The target was the C-terminal part of a transcriptional regulatory protein from Amycolatopsis pretoriensis.

Target sequence: MIDQPGTSVPYAPVPERIQVGGLDLHLDGYRVFASGESLVLSRKEFEILYSLARARGRVCSRKQLQAEVWGDGTHTGSRSLDFHIRSLRVKLGDPGAIVTVRSIGYKIGVAG

Starting nanobody, numbered sequentially along its chain: EVQLVESGGGLVQAGGSLRLSCVASGITISNALMAWYRQPPGNERDWVATILGDTKKYADSVKGRFTVSRDNAKNTLYLQMNSLEPEDTATYYCWDTDRNIWGQGTLVTVSS

Predicted complex (target, then binder):
């Protein structure tokens, strides 16, 4: 099993900085900026947002996000993911930055 | 069937006020992350305001002039627009972000 939360086995190399949908994510120090303003995110909020940003607009399934953020074996129900998505949307201001794909998961929004 | 229906748009002179309504049916919006967007003529849809519970967020261009609110008993979302300017001219939409459901929009025209 090579995909576990907190493991040192990364996927493909990711850029130090991701810019997508008006967001500017810095891997070093887990910093996030929206339209130039720094955001204060929880660890889970950052991890969710980073996973979505890495997908660059592709849909991330609920299971994928749960595994990437909470690990395999799903110790947390889907309500915990949805709660963090809602909190994240509020902190981002424009909730269109994250789009719900009904019955599948979430993606970074391109229409926001 | 689930619907969001906006109303309250119209023609208003600069400096005036309007109150938009978004009535939800088939769903309860009291716990929903709701937003207002607007689409100026010939332009893309822009974020205006977001509400979740008591937390409210606004685009910089409308801060201090617009107020989003919700009446849970009427299952209705409101946007109070004061000190209107010609650049506020747009079709205004409400959005249930959790369910990805949009209203049909209501046109606001602000004349100088």
């Amino acid at each position: 099993m090579i995909d576990q939360p907190g493991t040192s086995v990364p996927y493909a190399p990711v850029p130090e900085r991701i810019q997508v949908g008006g967001l500017d994510l810095h891997l070093d120090g887990y910093r996030v900026f929206a339209s130039g303003e720094s955001l204060v995110l929880s660890r889970k909020e950052f991890e969710i947002l980073y996973s979505l940003a890495r997908a660059r607009g592709r849909v991330c399934s609920r299971k994928q996000l749960q595994a990437e953020v909470w690990g395999d074996g799903t110790h947390t129900g889907s309500r915990s993911l949805d709660f963090h998505i809602r909190s994240l949307r509020v902190k981002l201001g424009d909730p269109g930055a994250i789009v719900t794909v009904r019955s599948i998961g979430y993606k970074i929004g391109v229409a926001g | 069937e689930v619907q969001l229906v906006e109303s309250g748009g119209g023609l208003v002179q600069a400096g005036g006020s309007l109150r938009l309504s978004c009535v939800a049916s088939g769903i309860t919006i009291s716990n929903a992350l709701m937003a207002w967007y607007r689409q100026p003529p010939g332009n893309e849809r822009d974020w205006v305001a977001t509400i979740l519970g008591d937390t409210k967020k606004y685009a910089d261009s409308v801060k201090g002039r617009f107020t989003v609110s919700r009446d849970n008993a009427k299952n209705t979302l409101y946007l109070q627009m004061n000190s209107l300017e010609p650049e506020d001219t747009a079709t205004y939409y409400c959005w249930d972000t959790d369910r990805n459901i949009w209203g049909q929009g209501t046109l606001v025209t602000v004349s100088s």

Every structure and outcome here was computed by a prediction model, and no binding was measured.

The first design made two edits in the binder's CDR2 loop, L52→K and K57→E. Both original residues rested against the target's V90, and K57 also touched its G93. With these edits, the complex was predicted to form far less readily. The model found no reliable binding position, perhaps partly because a charged lysine was a poor substitute for leucine beside a hydrophobic valine.

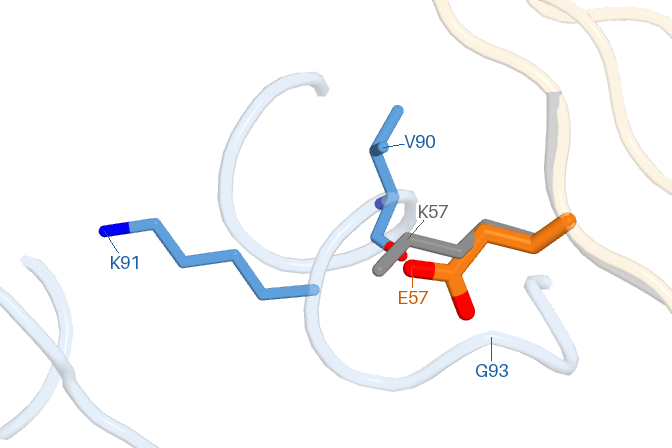
K57→E overlaid on the earlier pose near target V90, K91 and G93, with the old side chain gray, the new one orange and target residues blue. In every panel, a dashed line is a polar contact in that particular model; the text goes by what most predictions agree on, which may be fewer bonds.

The next design paired L33→S in CDR1 with L52→Y, replacing leucines that lay against the target's R89 and V90, respectively. Given these edits, the model expected greatly diminished binding. No dependable pose emerged, so the cost of a small polar serine could not be separated from that of a bulky tyrosine.

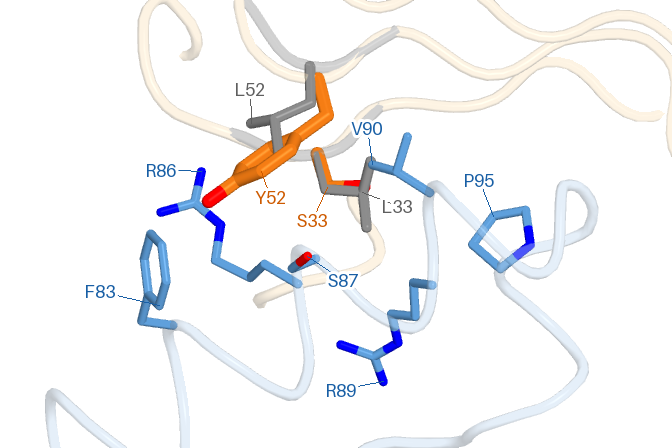
L33→S and L52→Y overlaid on the earlier pose, near target R86, R89, V90 and P95.

T55→Y in CDR2 came with D98→P in CDR3. T55 had touched the target's V90, while D98 formed salt bridges with its R86 and R89. When the binder carried both edits, its predicted affinity fell sharply, and its placement became uncertain. Proline cannot form salt bridges and restricts the backbone, a plausible explanation, though the tyrosine may have contributed.

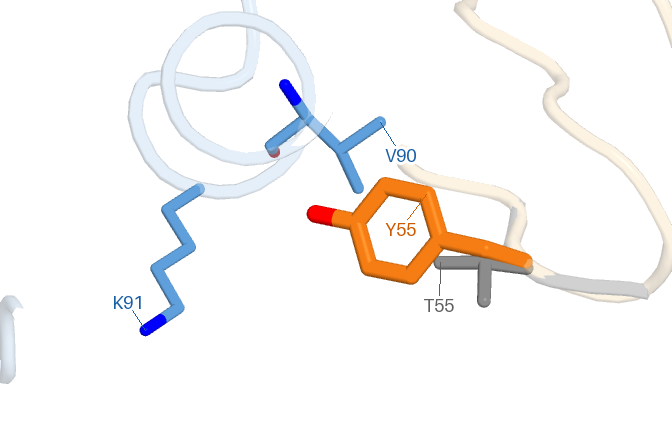
T55→Y overlaid on the earlier pose, beside target V90 and K91.

L33→G and L52→M revisited the leucines that met the target's R89 and V90. In the model, this pair severely hindered binding and left no convincing complex. Methionine kept position 52 hydrophobic but was more flexible, while glycine removed a side chain altogether, so either could have loosened the fit.

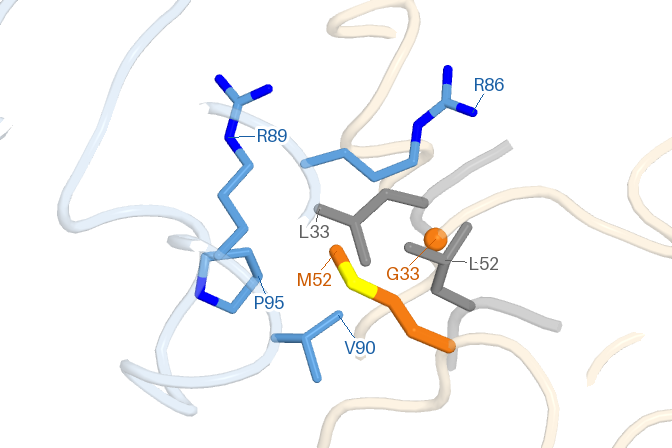
L33→G and L52→M with target R86, R89, V90 and P95.

R99→A changed a single CDR3 residue that only grazed the target's R102. This variant was predicted to bind more tightly than the starting design and became the current lead. The alanine made no lasting contact with the target, so the benefit may have come from removing a positive charge near another arginine.

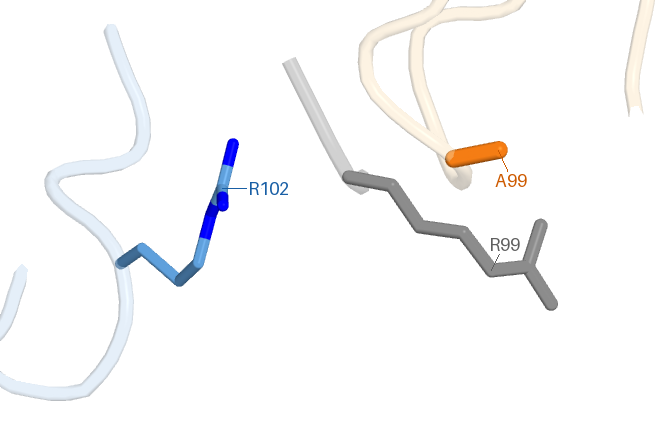
R99→A beside target R102.

On that background came L33→V, A35→L and L52→F. In the current lead, L33 touched the target's R89, V90 and P95, with A35 against that same proline and L52 against the valine. Predicted binding trailed far behind that of the current lead. There was no trustworthy pose to inspect, but enlarging two side chains while shortening another may have spoiled the match between the surfaces.

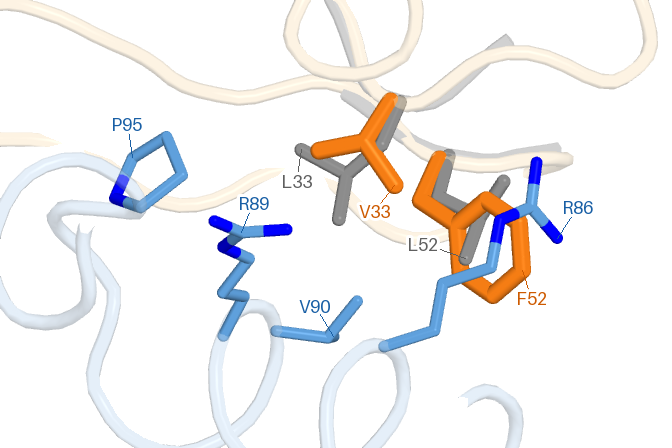
L33→V and L52→F overlaid on the earlier pose, near target R86, R89, V90 and P95.

Another design combined N31→Y in CDR1 with T55→D. N31 hydrogen-bonded through its backbone to the target's R86, and T55 leaned on the target's V90. With these edits, the complex was expected to form less readily. Y31 kept the backbone bond, but D55 only brushed V90 and the binder's L33 lost contact with it. Poorer packing around that valine may have outweighed new hydrogen bonds from the binder's K57 and D98.

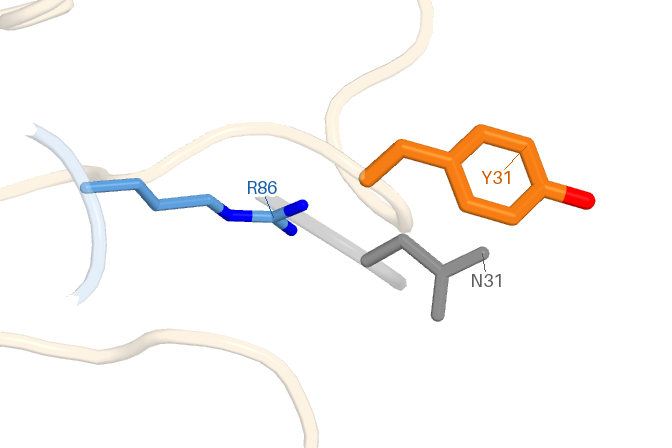
N31→Y beside target R86.

D98→E lengthened the acidic CDR3 side chain that formed a salt bridge with the target's R86. Given this edit, the model expected improved binding, and it joined R99→A in the current lead. E98 kept the bridge and hydrogen-bonded through its backbone to the target's T100, whose own backbone gained a bond with the binder's N100. Although the binder's K57 lost touch with target G93, the extra carbon probably let CDR3 settle more comfortably while preserving the charge pairing.

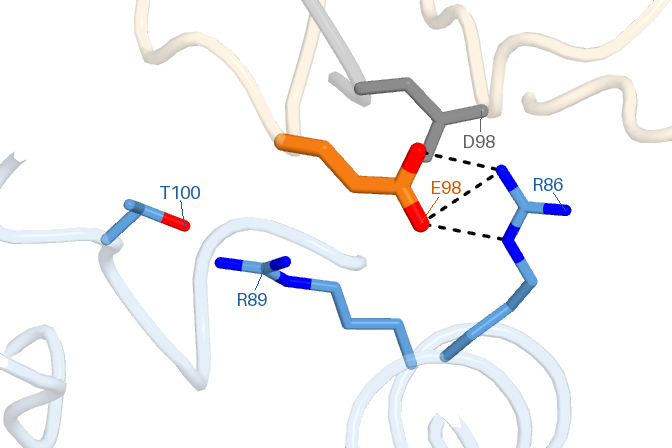
D98→E with target R86, R89 and T100.

Next came L52→I and, in CDR3, T97→V. L52 lay against the target's R86 and V90, and T97 against its R89 and P95. With both edits, predicted affinity rose, and both were carried forward. I52 retained only the R86 contact, V97 kept the threonine's partners, and some packing elsewhere was lost. Exchanging a hydroxyl for a methyl group may have suited the nonpolar proline ring, but neither edit was tested alone.

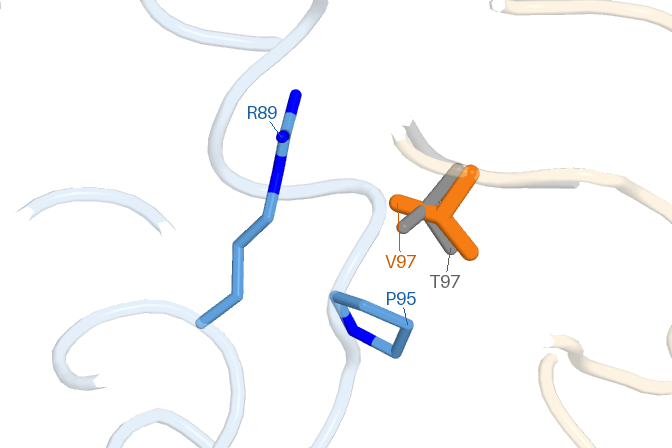
T97→V with target R89 and P95.

T55→L, W95→F and V97→F were tried together. T55 now just skimmed the target's V90, W95 in CDR3 covered its G96, and V97 sat against its R89 and P95. The combination strongly hindered modelled binding, and the binder could not be placed with confidence. A phenyl ring may have been too large for position 97, although the other edits could share the blame.

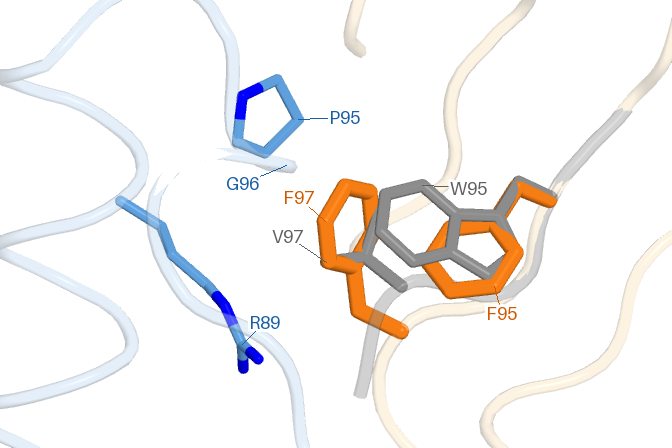
V97→F and W95→F overlaid on the earlier pose, near target R89, P95 and G96.

L33→I and I52→T replaced a leucine touching the target's R89 and P95 and an isoleucine touching its R86. The variant was computed to bind less tightly than the current lead. I33 met the target's R86 and R89 but left P95, while T52 shifted to its V90. The binder's T50 and W95 gained contacts, so the contacts alone did not explain the decline.

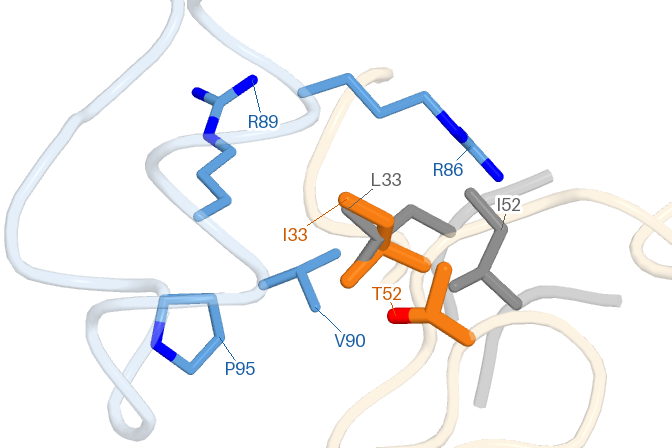
L33→I and I52→T with target R86, R89, V90 and P95.

N31→T was paired with the reversal E98→D. N31's backbone and E98's side chain both held the target's R86, and E98's backbone bonded to its T100. Predicted binding fell short of the current lead's. Those interactions all survived, and D98 even added a salt bridge to target R89, while the binder's L33 moved from target P95 to R86. The result fitted the earlier preference for glutamate, though T31 may also have mattered.

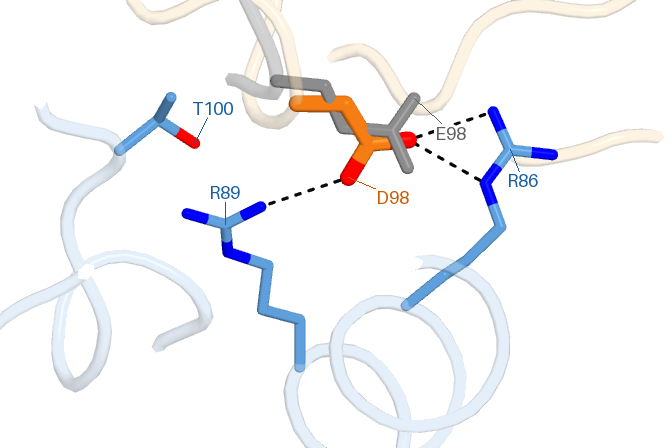
E98→D with target R86, R89 and T100.

V97→Y, on its own, replaced the valine nestled against the target's R89 and P95. With tyrosine there, the complex was predicted to form much less readily, and no credible pose remained. The likeliest reading was that this spot, which accepted threonine and valine, lacked room for an aromatic ring.

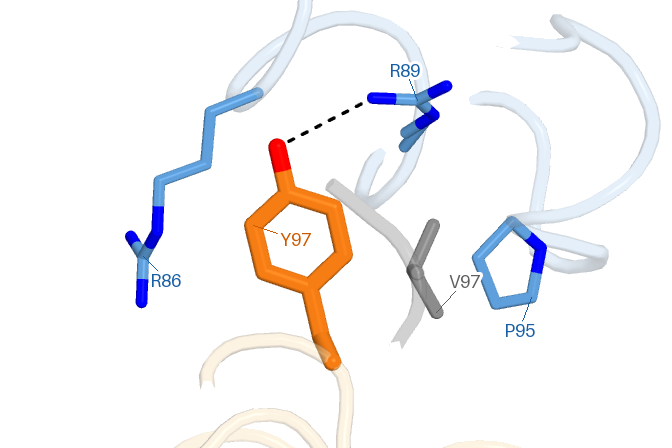
V97→Y with target R86, R89 and P95.

V97→W put tryptophan in place of the same valine, next to the target's R89 and P95. Given this edit, the model expected sharply diminished binding and could not settle on an arrangement. Tryptophan offered plenty of hydrophobic surface, which suggested that size and shape were the obstacle.

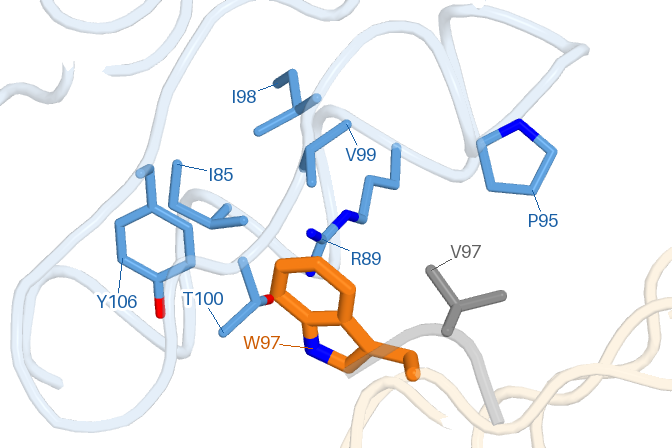
V97→W overlaid on the earlier pose, among target residues including I85, R89, P95 and Y106.

N31→D and E98→D placed aspartates at two positions that engaged the target's R86, by a backbone hydrogen bond and a salt bridge respectively. When the binder carried them, its computed affinity fell. Both links persisted, but position 98 lost its backbone bond to target T100, and the binder's framework residues Y37 and W47 lost packing against target D94 and P95. Other contacts appeared, apparently without compensating. More negative charge near an arginine was no guarantee of improvement.

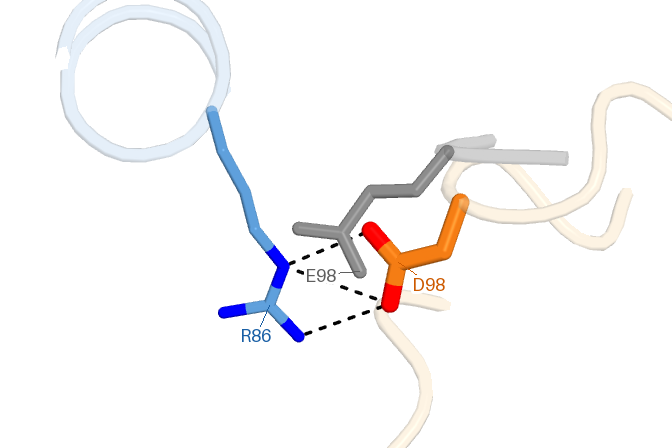
E98→D beside target R86, with the old binder overlaid on the new pose.

T50→N in CDR2 accompanied E98→Q. T50 lightly touched the target's G93 and P95, while E98 held its R86 and T100. These edits were predicted to hinder binding badly, leaving no well-defined complex. Glutamine has roughly glutamate's shape without its charge, which pointed to the salt bridge, although N50 could also have interfered.

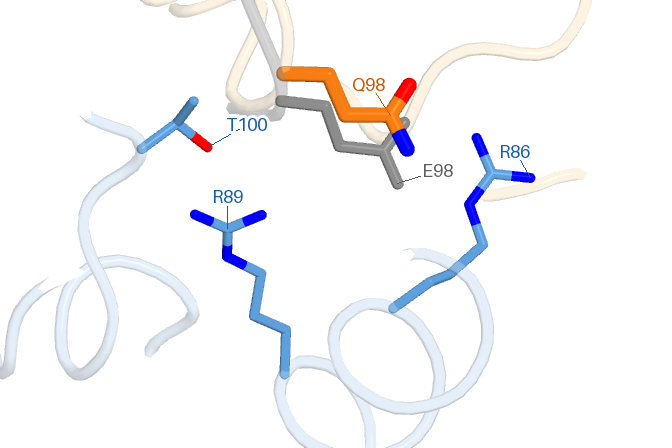
E98→Q overlaid on the earlier pose, near target R86, R89 and T100.

T55→E and V97→G changed the threonine at the edge of the target's V90 and the valine against its R89 and P95. The modelled variant bound far less tightly than the current lead. E55 rested on V90, and G97 made backbone hydrogen bonds to target R89 and T100, but the valine's packing was gone. An unfilled space or a floppier loop may have cost more than the new contacts returned.

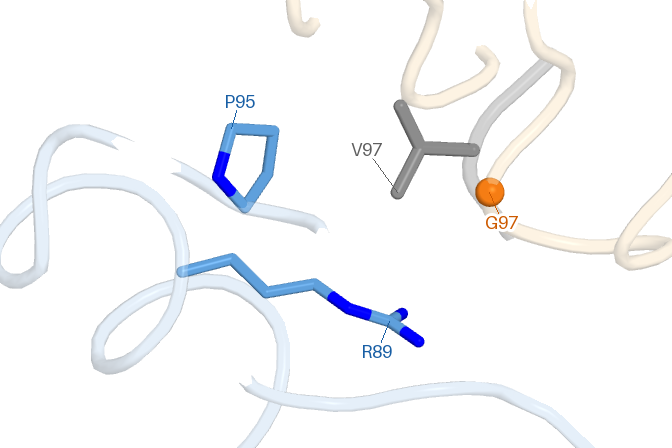
V97→G with target R89 and P95.

I29→V and A32→T in CDR1 were combined with W95→Y. I29 had no stable target contact, A32 grazed the target's R86, and W95 lay on its G96. Predicted binding surpassed that of the current lead, and all three edits were kept. V29 and Y95 made no persistent contact, and T32 still only grazed R86. Elsewhere, the binder's E44 and N100 gained packing against target G112 and T100, while its L33 left target P95. The benefit may have been indirect and could not be assigned to any one edit.

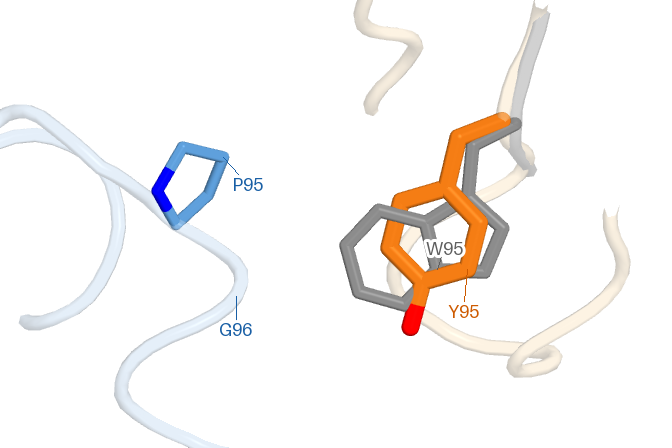
W95→Y with target P95 and G96.

That design was the best overall, with predicted binding far better than the start. It carried I29→V, A32→T, L52→I, W95→Y, T97→V, D98→E and R99→A.

Final sequence: EVQLVESGGGLVQAGGSLRLSCVASGITVSNTLMAWYRQPPGNERDWVATIIGDTKKYADSVKGRFTVSRDNAKNTLYLQMNSLEPEDTATYYCYDVEANIWGQGTLVTVSS

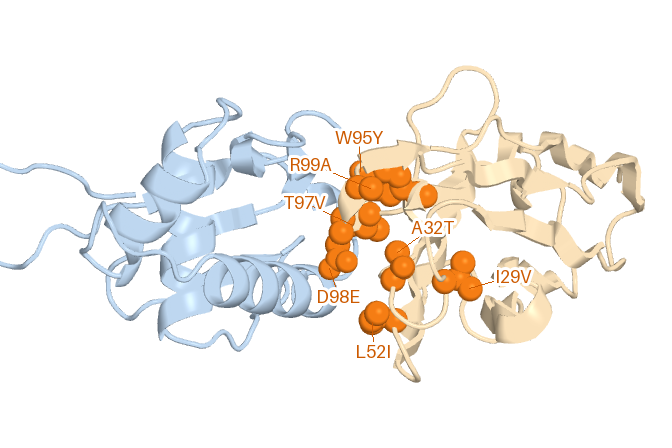
The whole final complex, with the target pale blue, the binder pale orange and side chains that differ from the start as orange spheres.

For this target, the predictions favored a binder that combined an acidic anchor with closely fitted hydrophobic side chains. The clearest preferences lay in CDR3. Position 98 did best with glutamate, which bridged to the target's R86 and, along with the binder's N100, hydrogen-bonded to target T100. Position 97 suited a compact, branched residue such as valine against the target's R89 and P95, and position 99 did better with alanine than with arginine.

Around that core, the favored binder kept medium-sized aliphatic residues, L33 and I52, against the target's R89 and R86, with the backbone of N31 also holding R86. Its framework aromatics Y37 and W47 covered the target's G93 to G96 stretch, though neither was ever edited. The predictions argued most directly against large aromatic rings at binder position 97. On the less certain evidence of combined edits, they also discouraged glycine there, losing the negative charge at 98, shrinking L33, and placing polar or aromatic side chains at 52.